# Shaping a helical minibinder against Mob1/phocein

The target is a Mob1/phocein protein from the nematode group Rhabditomorpha. Its binding site is a mostly helical surface, bordered by loops, where hydrophobic patches lie among acidic and polar side chains. The binder has 63 residues and three helices.

Target sequence: MSEPSSSWCNPMAVSTLGSGNLRDALKLPPGEDKNEWLAVNIIDLVNQVRMVFGVLCESECTDSKCPSMTAHGRQYTWTSEGTLLNTSAPQYIDLSLTACQNNVDDENVFPSEIGKQFPTDFEERCQAIMRRLFRIYAHVYFAHVNHFKAIKALAHLNTSFKQFVLFANQFQLLNKEETEPLREIIENLISFS

Starting binder sequence: MKKEEKLDFLEEFAELLEDNKDRRYEFLKFLRRNKTKFFDDDDDDFDFIADLFESFMKKKKKK

Predicted structure:
Amino acid sequence: MSEPSSSWCNPMAVSTLGSGNLRDALKLPPGEDKNEWLAVNIIDLVNQVRMVFGVLCESECTDSKCPSMTAHGRQYTWTSEGTLLNTSAPQYIDLSLTACQNNVDDENVFPSEIGKQFPTDFEERCQAIMRRLFRIYAHVYFAHVNHFKAIKALAHLNTSFKQFVLFANQFQLLNKEETEPLREIIENLISFS
Amino acid sequence: MKKEEKLDFLEEFAELLEDNKDRRYEFLKFLRRNKTKFFDDDDDDFDFIADLFESFMKKKKKK
Repeated sequence: MSEPSSSWCNPMAVSTLGSGNLRDALKLPPGEDKNEWLAVNIIDLVNQVRMVFGVLCESECTDSKCPSMTAHGRQYTWTSEGTLLNTSAPQYIDLSLTACQNNVDDENVFPSEIGKQFPTDFEERCQAIMRRLFRIYAHVYFAHVNHFKAIKALAHLNTSFKQFVLFANQFQLLNKEETEPLREIIENLISFS
Repeated sequence: MKKEEKLDFLEEFAELLEDNKDRRYEFLKFLRRNKTKFFDDDDDDFDFIADLFESFMKKKKKK
């Protein structure tokens, strides 16, 4: 691709919706526990990514159309018990969302009981989940953005990803190297917020 | 759930963050405390969450 994201970024820059108060909405509310706020927003973002991918999974993101997990020149491989697995994109994404859900469902990581403390490594667990979700967004933008445009859902995708990026920035959950595959899209989404 | 229904839910739920973040936060806390899970093995789990959300919002909207 000679300019893989520039022509895609122009239409996406005008497709986001909202009043521009999204950053304020994602700030930790006064008096609320930081880990509880992280937990509810991480769960929300896992569900949003599941829904975004659910639009694609049976017809657009298939083993034949996406035989490997790729995004903007990167190929992601899944590691299971120290072994690298070659997966299609839908296989990778299913494994990745399952791993995220397993963390969310683990009472020792995301306790649901009032008064039970989060683990001391909770923020690292949040960062790992955000990294997994980012890769899914990256594949979707790289391989499937035209489908979202064709079904008139590009604004929905951009709004979900904008929420994801602003939340990650608010709490320093991703670094610059991890987000480089979507750098231009991120810059355009943030500059128009 | 059909693609259109998934997109409608995505839109409604995202809009609450700017329009009614306290209500949205209460719903998310409710899901956590009741150990409600999100799965993608069938649309049934997604439909359950979408139905629960609509029921939760109707209860407040009709006040």

All structures and shifts in binding described here come from computation, not experiment. Each variant is compared with its parent, the best design up to that point, and substitutions always refer to the binder.

## The first two helices and their connecting loop

L10->N + Y25->M comes out far behind in the prediction. In the parent, L10 on helix 1 lies against target Q48 and M51, while Y25 on helix 2 touches target W37 and V40 and hydrogen-bonds to target E32. The variant has no reliable bound model. Losing either the hydrophobic leucine or the aromatic ring could be responsible.

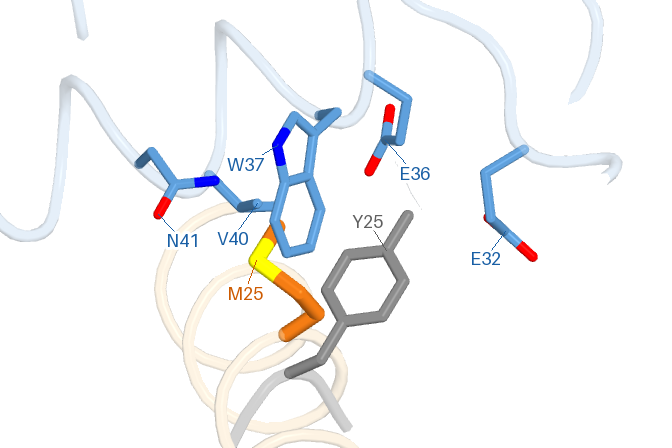
Y25->M is laid onto the parent's pose, with the old side chain gray, the new one orange, and target E32, W37 and V40 blue. Here and below, any dashes link polar atoms that lie close in one sampled model; only those that persist from model to model count as bonds in the text.

Predicted affinity is higher with K21->S, which becomes the parent. The loop lysine rests on target A25, whereas serine has no lasting partner. Elsewhere, binder R24 gains a hydrogen bond to target N41 and binder K35 gains one to the backbone of target V104, while binder F38 leaves target N47. The smaller residue may help indirectly, by letting helix 2 settle differently.

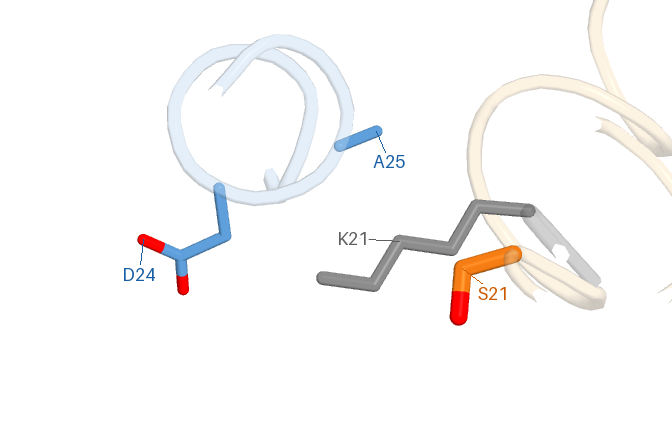
K21->S is shown beside target D24 and A25.

R24->L is expected to reduce affinity sharply. The arginine, early in helix 2, forms a salt bridge with target D44 as well as its bond to N41. Leucine can supply neither, which probably explains why this variant cannot be placed on the target with confidence.

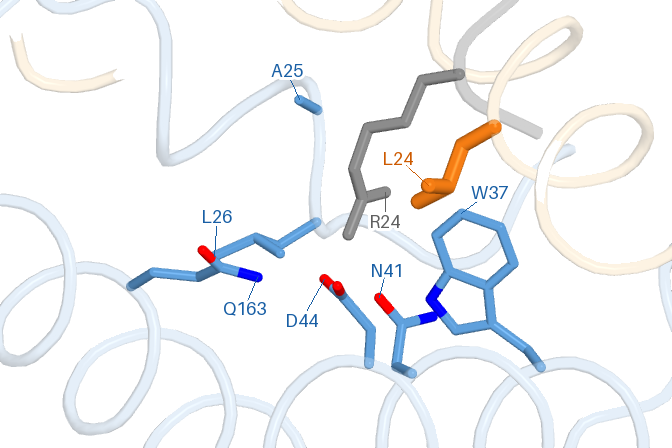
R24->L is overlaid on the parent's pose near target W37, N41 and D44.

L17->H + R24->E is predicted to be severely damaging, and no convincing complex emerges. In the parent, binder L17 on helix 1 nestles against target L22, A25 and Q163. Histidine makes that position more polar, while glutamate would bring a negative charge toward target D44. Repulsion is plausible, although the two effects cannot be separated.

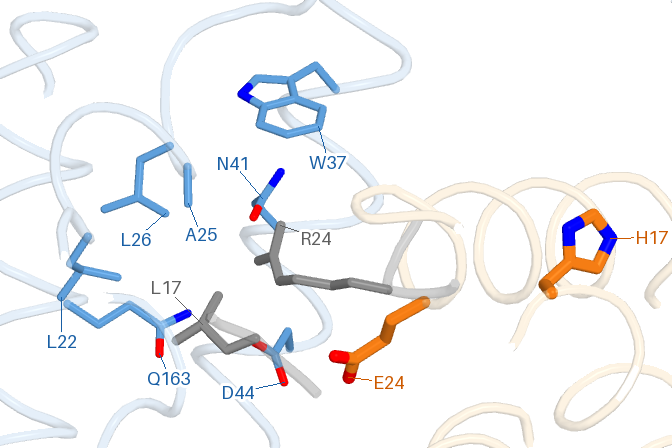
L17->H and R24->E appear with target L22, A25, N41, D44 and Q163.

With Y25->K + R32->K, predicted affinity is much lower and the binding mode is uncertain. The parent's R32, on helix 2, pairs with target E36, hydrogen-bonds to the backbone of target P111, and lies along target V40, I43 and I114. Lysine keeps the charge but lacks arginine's broad, flat array of hydrogen-bond donors. Removing the ring at binder position 25 may matter just as much.

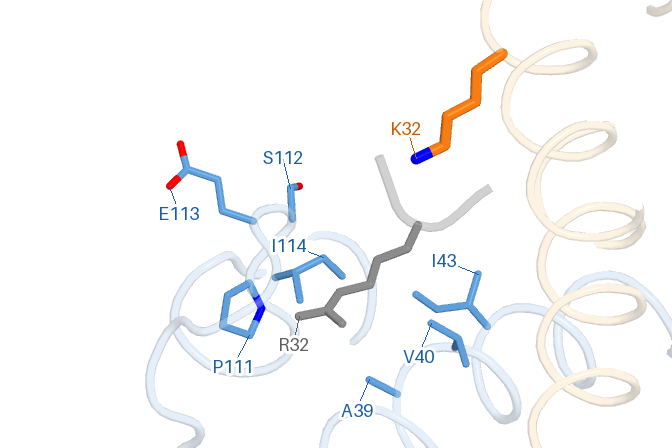
R32->K is superimposed on the parent's pose among target V40, I43, P111 and I114.

## The edges of the site

E18->Q, on helix 1, comes out ahead in the prediction and is carried forward. Glutamate hydrogen-bonds to target S19 and G20. Glutamine bonds to the backbone of target L17 and G20 and fits against target G18, G20 and L22, although binder E11 loses its bond to target H156. An amide both donates and accepts hydrogen bonds, which may suit this loop's backbone better than a carboxylate does.

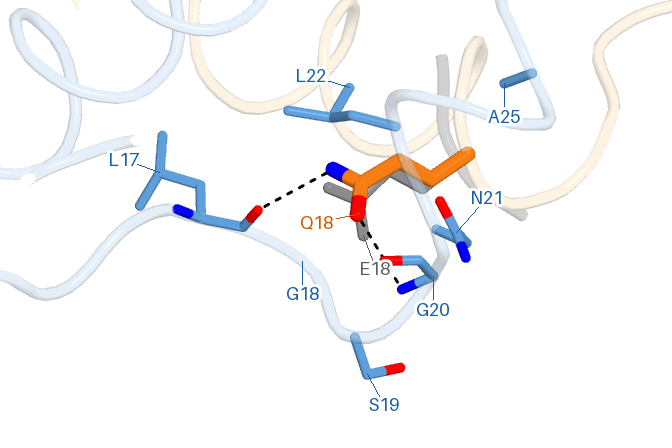
E18->Q is shown with target L17, G18, S19, G20 and L22.

K29->W is predicted to be very harmful. This helix 2 lysine only grazes target E32 and V40, yet the tryptophan variant has no dependable bound arrangement. The old contacts do not explain so large an effect, though the bulky ring may lack room.

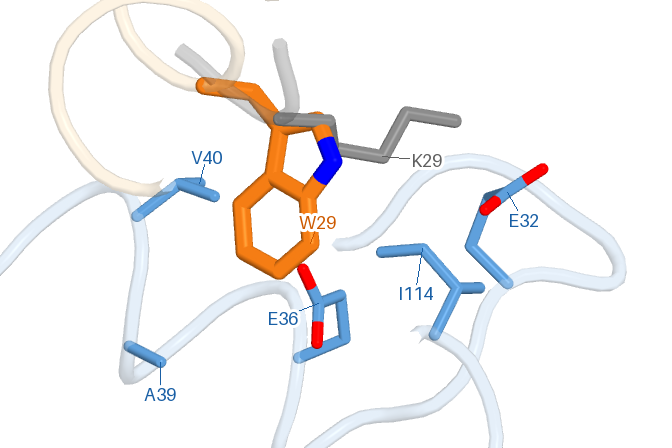
K29->W is laid onto the parent's pose near target E32, V40 and I114.

For L7->K, predicted affinity is lower. Leucine, early in helix 1, sits against target V55, A153 and H156. Lysine gives up V55 and hydrogen-bonds to the backbone of target I151 and K152, while binder E11 and R33 also gain polar contacts. These additions apparently fail to repay the cost of putting a charge on a hydrophobic patch, and leucine stays.

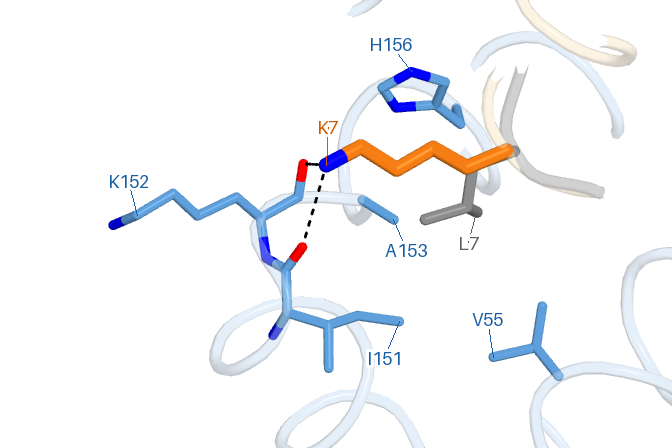
L7->K appears among target V55, I151, K152, A153 and H156.

## Around target D44 and E107

R24->K is expected to reduce affinity. Lysine preserves the salt bridge to target D44 but loses the hydrogen bond to target N41, and the binder's contacts with target L26 and A39 also lapse. The penalty is milder than with leucine, suggesting that positive charge supplies only part of what arginine offers.

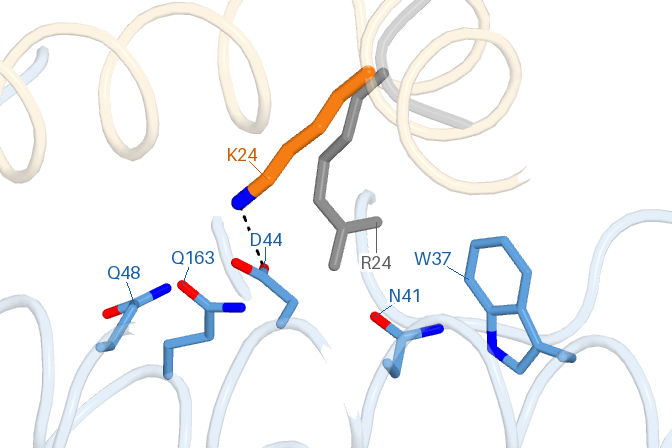
R24->K is shown with target W37, N41 and D44.

R24->F + K35->L falls far behind in the prediction, without a trustworthy bound model. Phenylalanine cannot reproduce the polar bonds to target N41 and D44, and leucine removes the salt bridge from the end of helix 2 to target E107. Since replacing R24 alone is already costly, this says little about position 35.

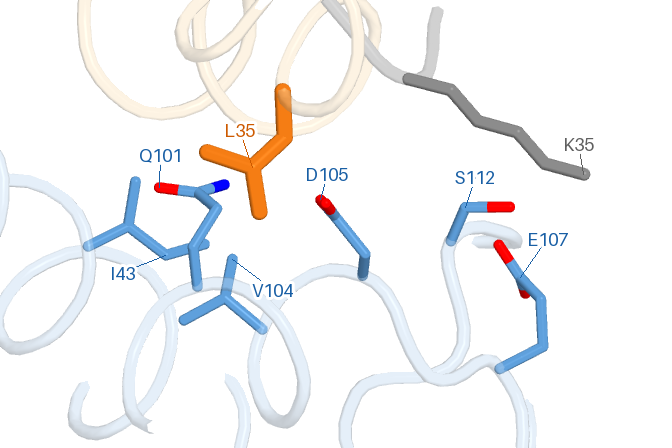
K35->L is overlaid on the parent's pose near target V104, E107 and S112.

L28->K + K35->W is predicted to be highly damaging, and its placement is unresolved. The parent's L28, midway along helix 2, lies over target V40 and D44. Lysine there might bury a charge unfavorably despite the nearby acid, while tryptophan forfeits the pairing with target E107. Either could account for the result.

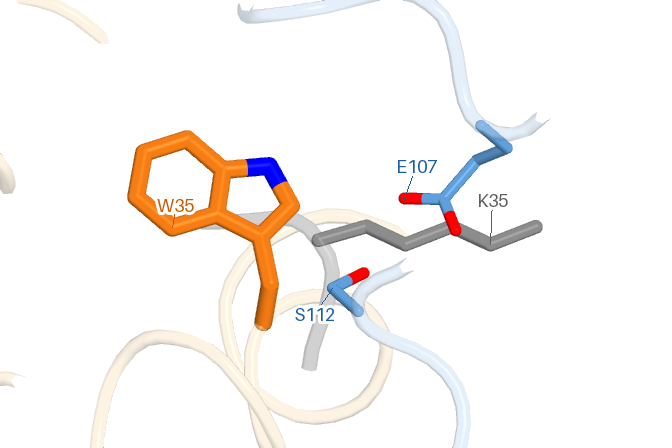
K35->W appears beside target E107 and S112.

F13->E, on helix 1, is predicted to be tolerated, with essentially no change, so the parent stands. The ring's contact with target D44 gives way to a close approach of like charges. However, glutamate hydrogen-bonds to target Q48, and binder A14 now touches target L17. The gains and losses may cancel.

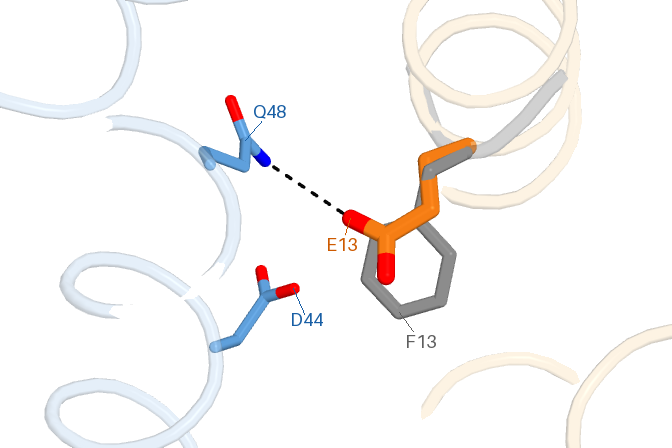
F13->E is shown next to target D44 and Q48.

## The surfaces near target N47, M51 and W37

F38->Y is predicted to be harmless but no real improvement, and it is not retained. Both rings reach target N47 from the loop after helix 2. Tyrosine also touches target I43, and the backbone of binder F39 gains a hydrogen bond to target R50. Added contacts alone evidently do not guarantee a better design.

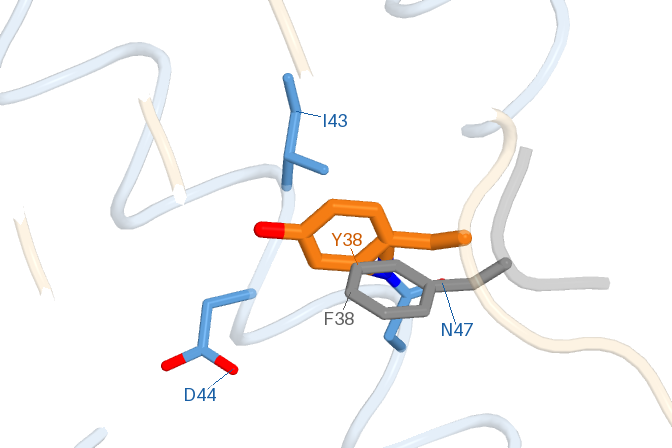
F38->Y appears with target I43, D44 and N47.

Y25->F + D45->V is expected to enhance affinity greatly, and both substitutions pass into the parent. Phenylalanine gives up the hydrogen bond to target E32 but keeps the ring's contacts and adds target P29. On helix 3, valine replaces an unengaged aspartate and meets target R50 and M51. Binder F13 gains contact with target Q48 and M51, and the backbone of binder L7 bonds to target H156, while binder K3 and K6 lose contacts. Better hydrophobic coverage and the removal of an acid are plausible causes, but neither substitution is tested alone.

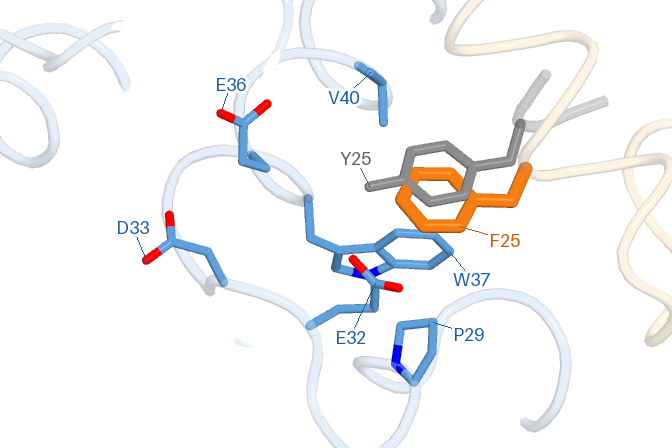
Y25->F is shown among target P29, E32, W37 and V40.

Predicted affinity is far lower for F13->L + L28->E, which yields no credible complex. Leucine would shrink the side chain covering target Q48 and M51, and glutamate would put an acid against target V40 and D44. The earlier tolerance at position 13 casts suspicion on position 28, but F13 has since changed partners, so this remains an inference.

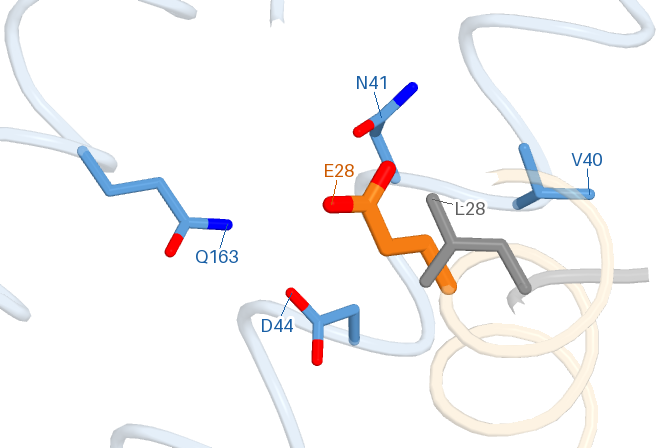
L28->E is superimposed on the parent's pose near target V40, N41 and D44.

F39->K + I49->V is predicted to be advantageous and is kept. The loop phenylalanine only brushes target R50, and lysine makes no persistent contact. On helix 3, the smaller valine preserves isoleucine's contacts with target N47 and M51. Binder D40 gains a salt bridge to target R50 and touches target Q101, and binder R32 regains target A39. Meanwhile, binder F13 and F25 lose target Q48 and P29, respectively. The benefit may come from repositioning neighbors, and it cannot be assigned to either substitution.

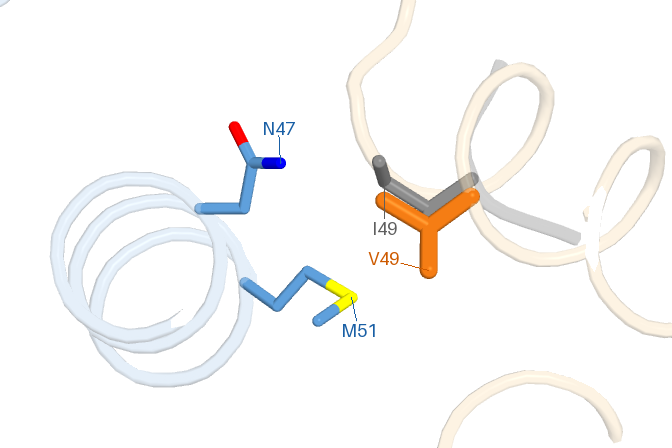
I49->V appears beside target N47 and M51.

## The interface as a whole

The best design combines E18->Q + K21->S + Y25->F + F39->K + D45->V + I49->V and comes out far ahead of the starting binder in the prediction, with a confidently modelled interface.

Final binder sequence: MKKEEKLDFLEEFAELLQDNSDRRFEFLKFLRRNKTKFKDDDDDVFDFVADLFESFMKKKKKK

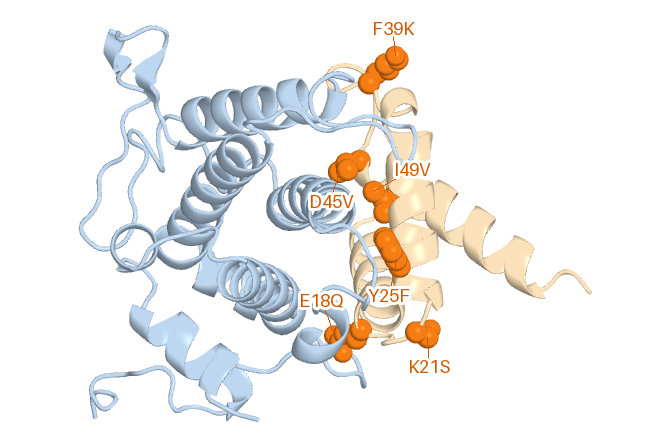
The whole final complex shows the target in pale blue and the binder in pale orange, with side chains that differ from the start as orange spheres.

On binder helix 2, the predictions favor arginine at 24, where even lysine falls short. It bonds to target N41 in the final model and also pairs with target D44 in earlier ones. With evidence only from paired substitutions, they also favor an aromatic ring at 25 and leucine at 28 around target V40, arginine at 32 for target E36 and the nearby loop backbone, and lysine at 35 for target E107.

Elsewhere on the binder, they favor leucine at 7 against target V55, glutamine at 18 against the loop around target G18, and serine at 21 between the helices. Small hydrophobic residues at 45 and 49 appear to suit target M51, though each arrives with another substitution. Positions 13 and 38 show some latitude. The predictions argue against tryptophan at 29, lysine at 7, probably either charge at 28, and any of the tested replacements for R24.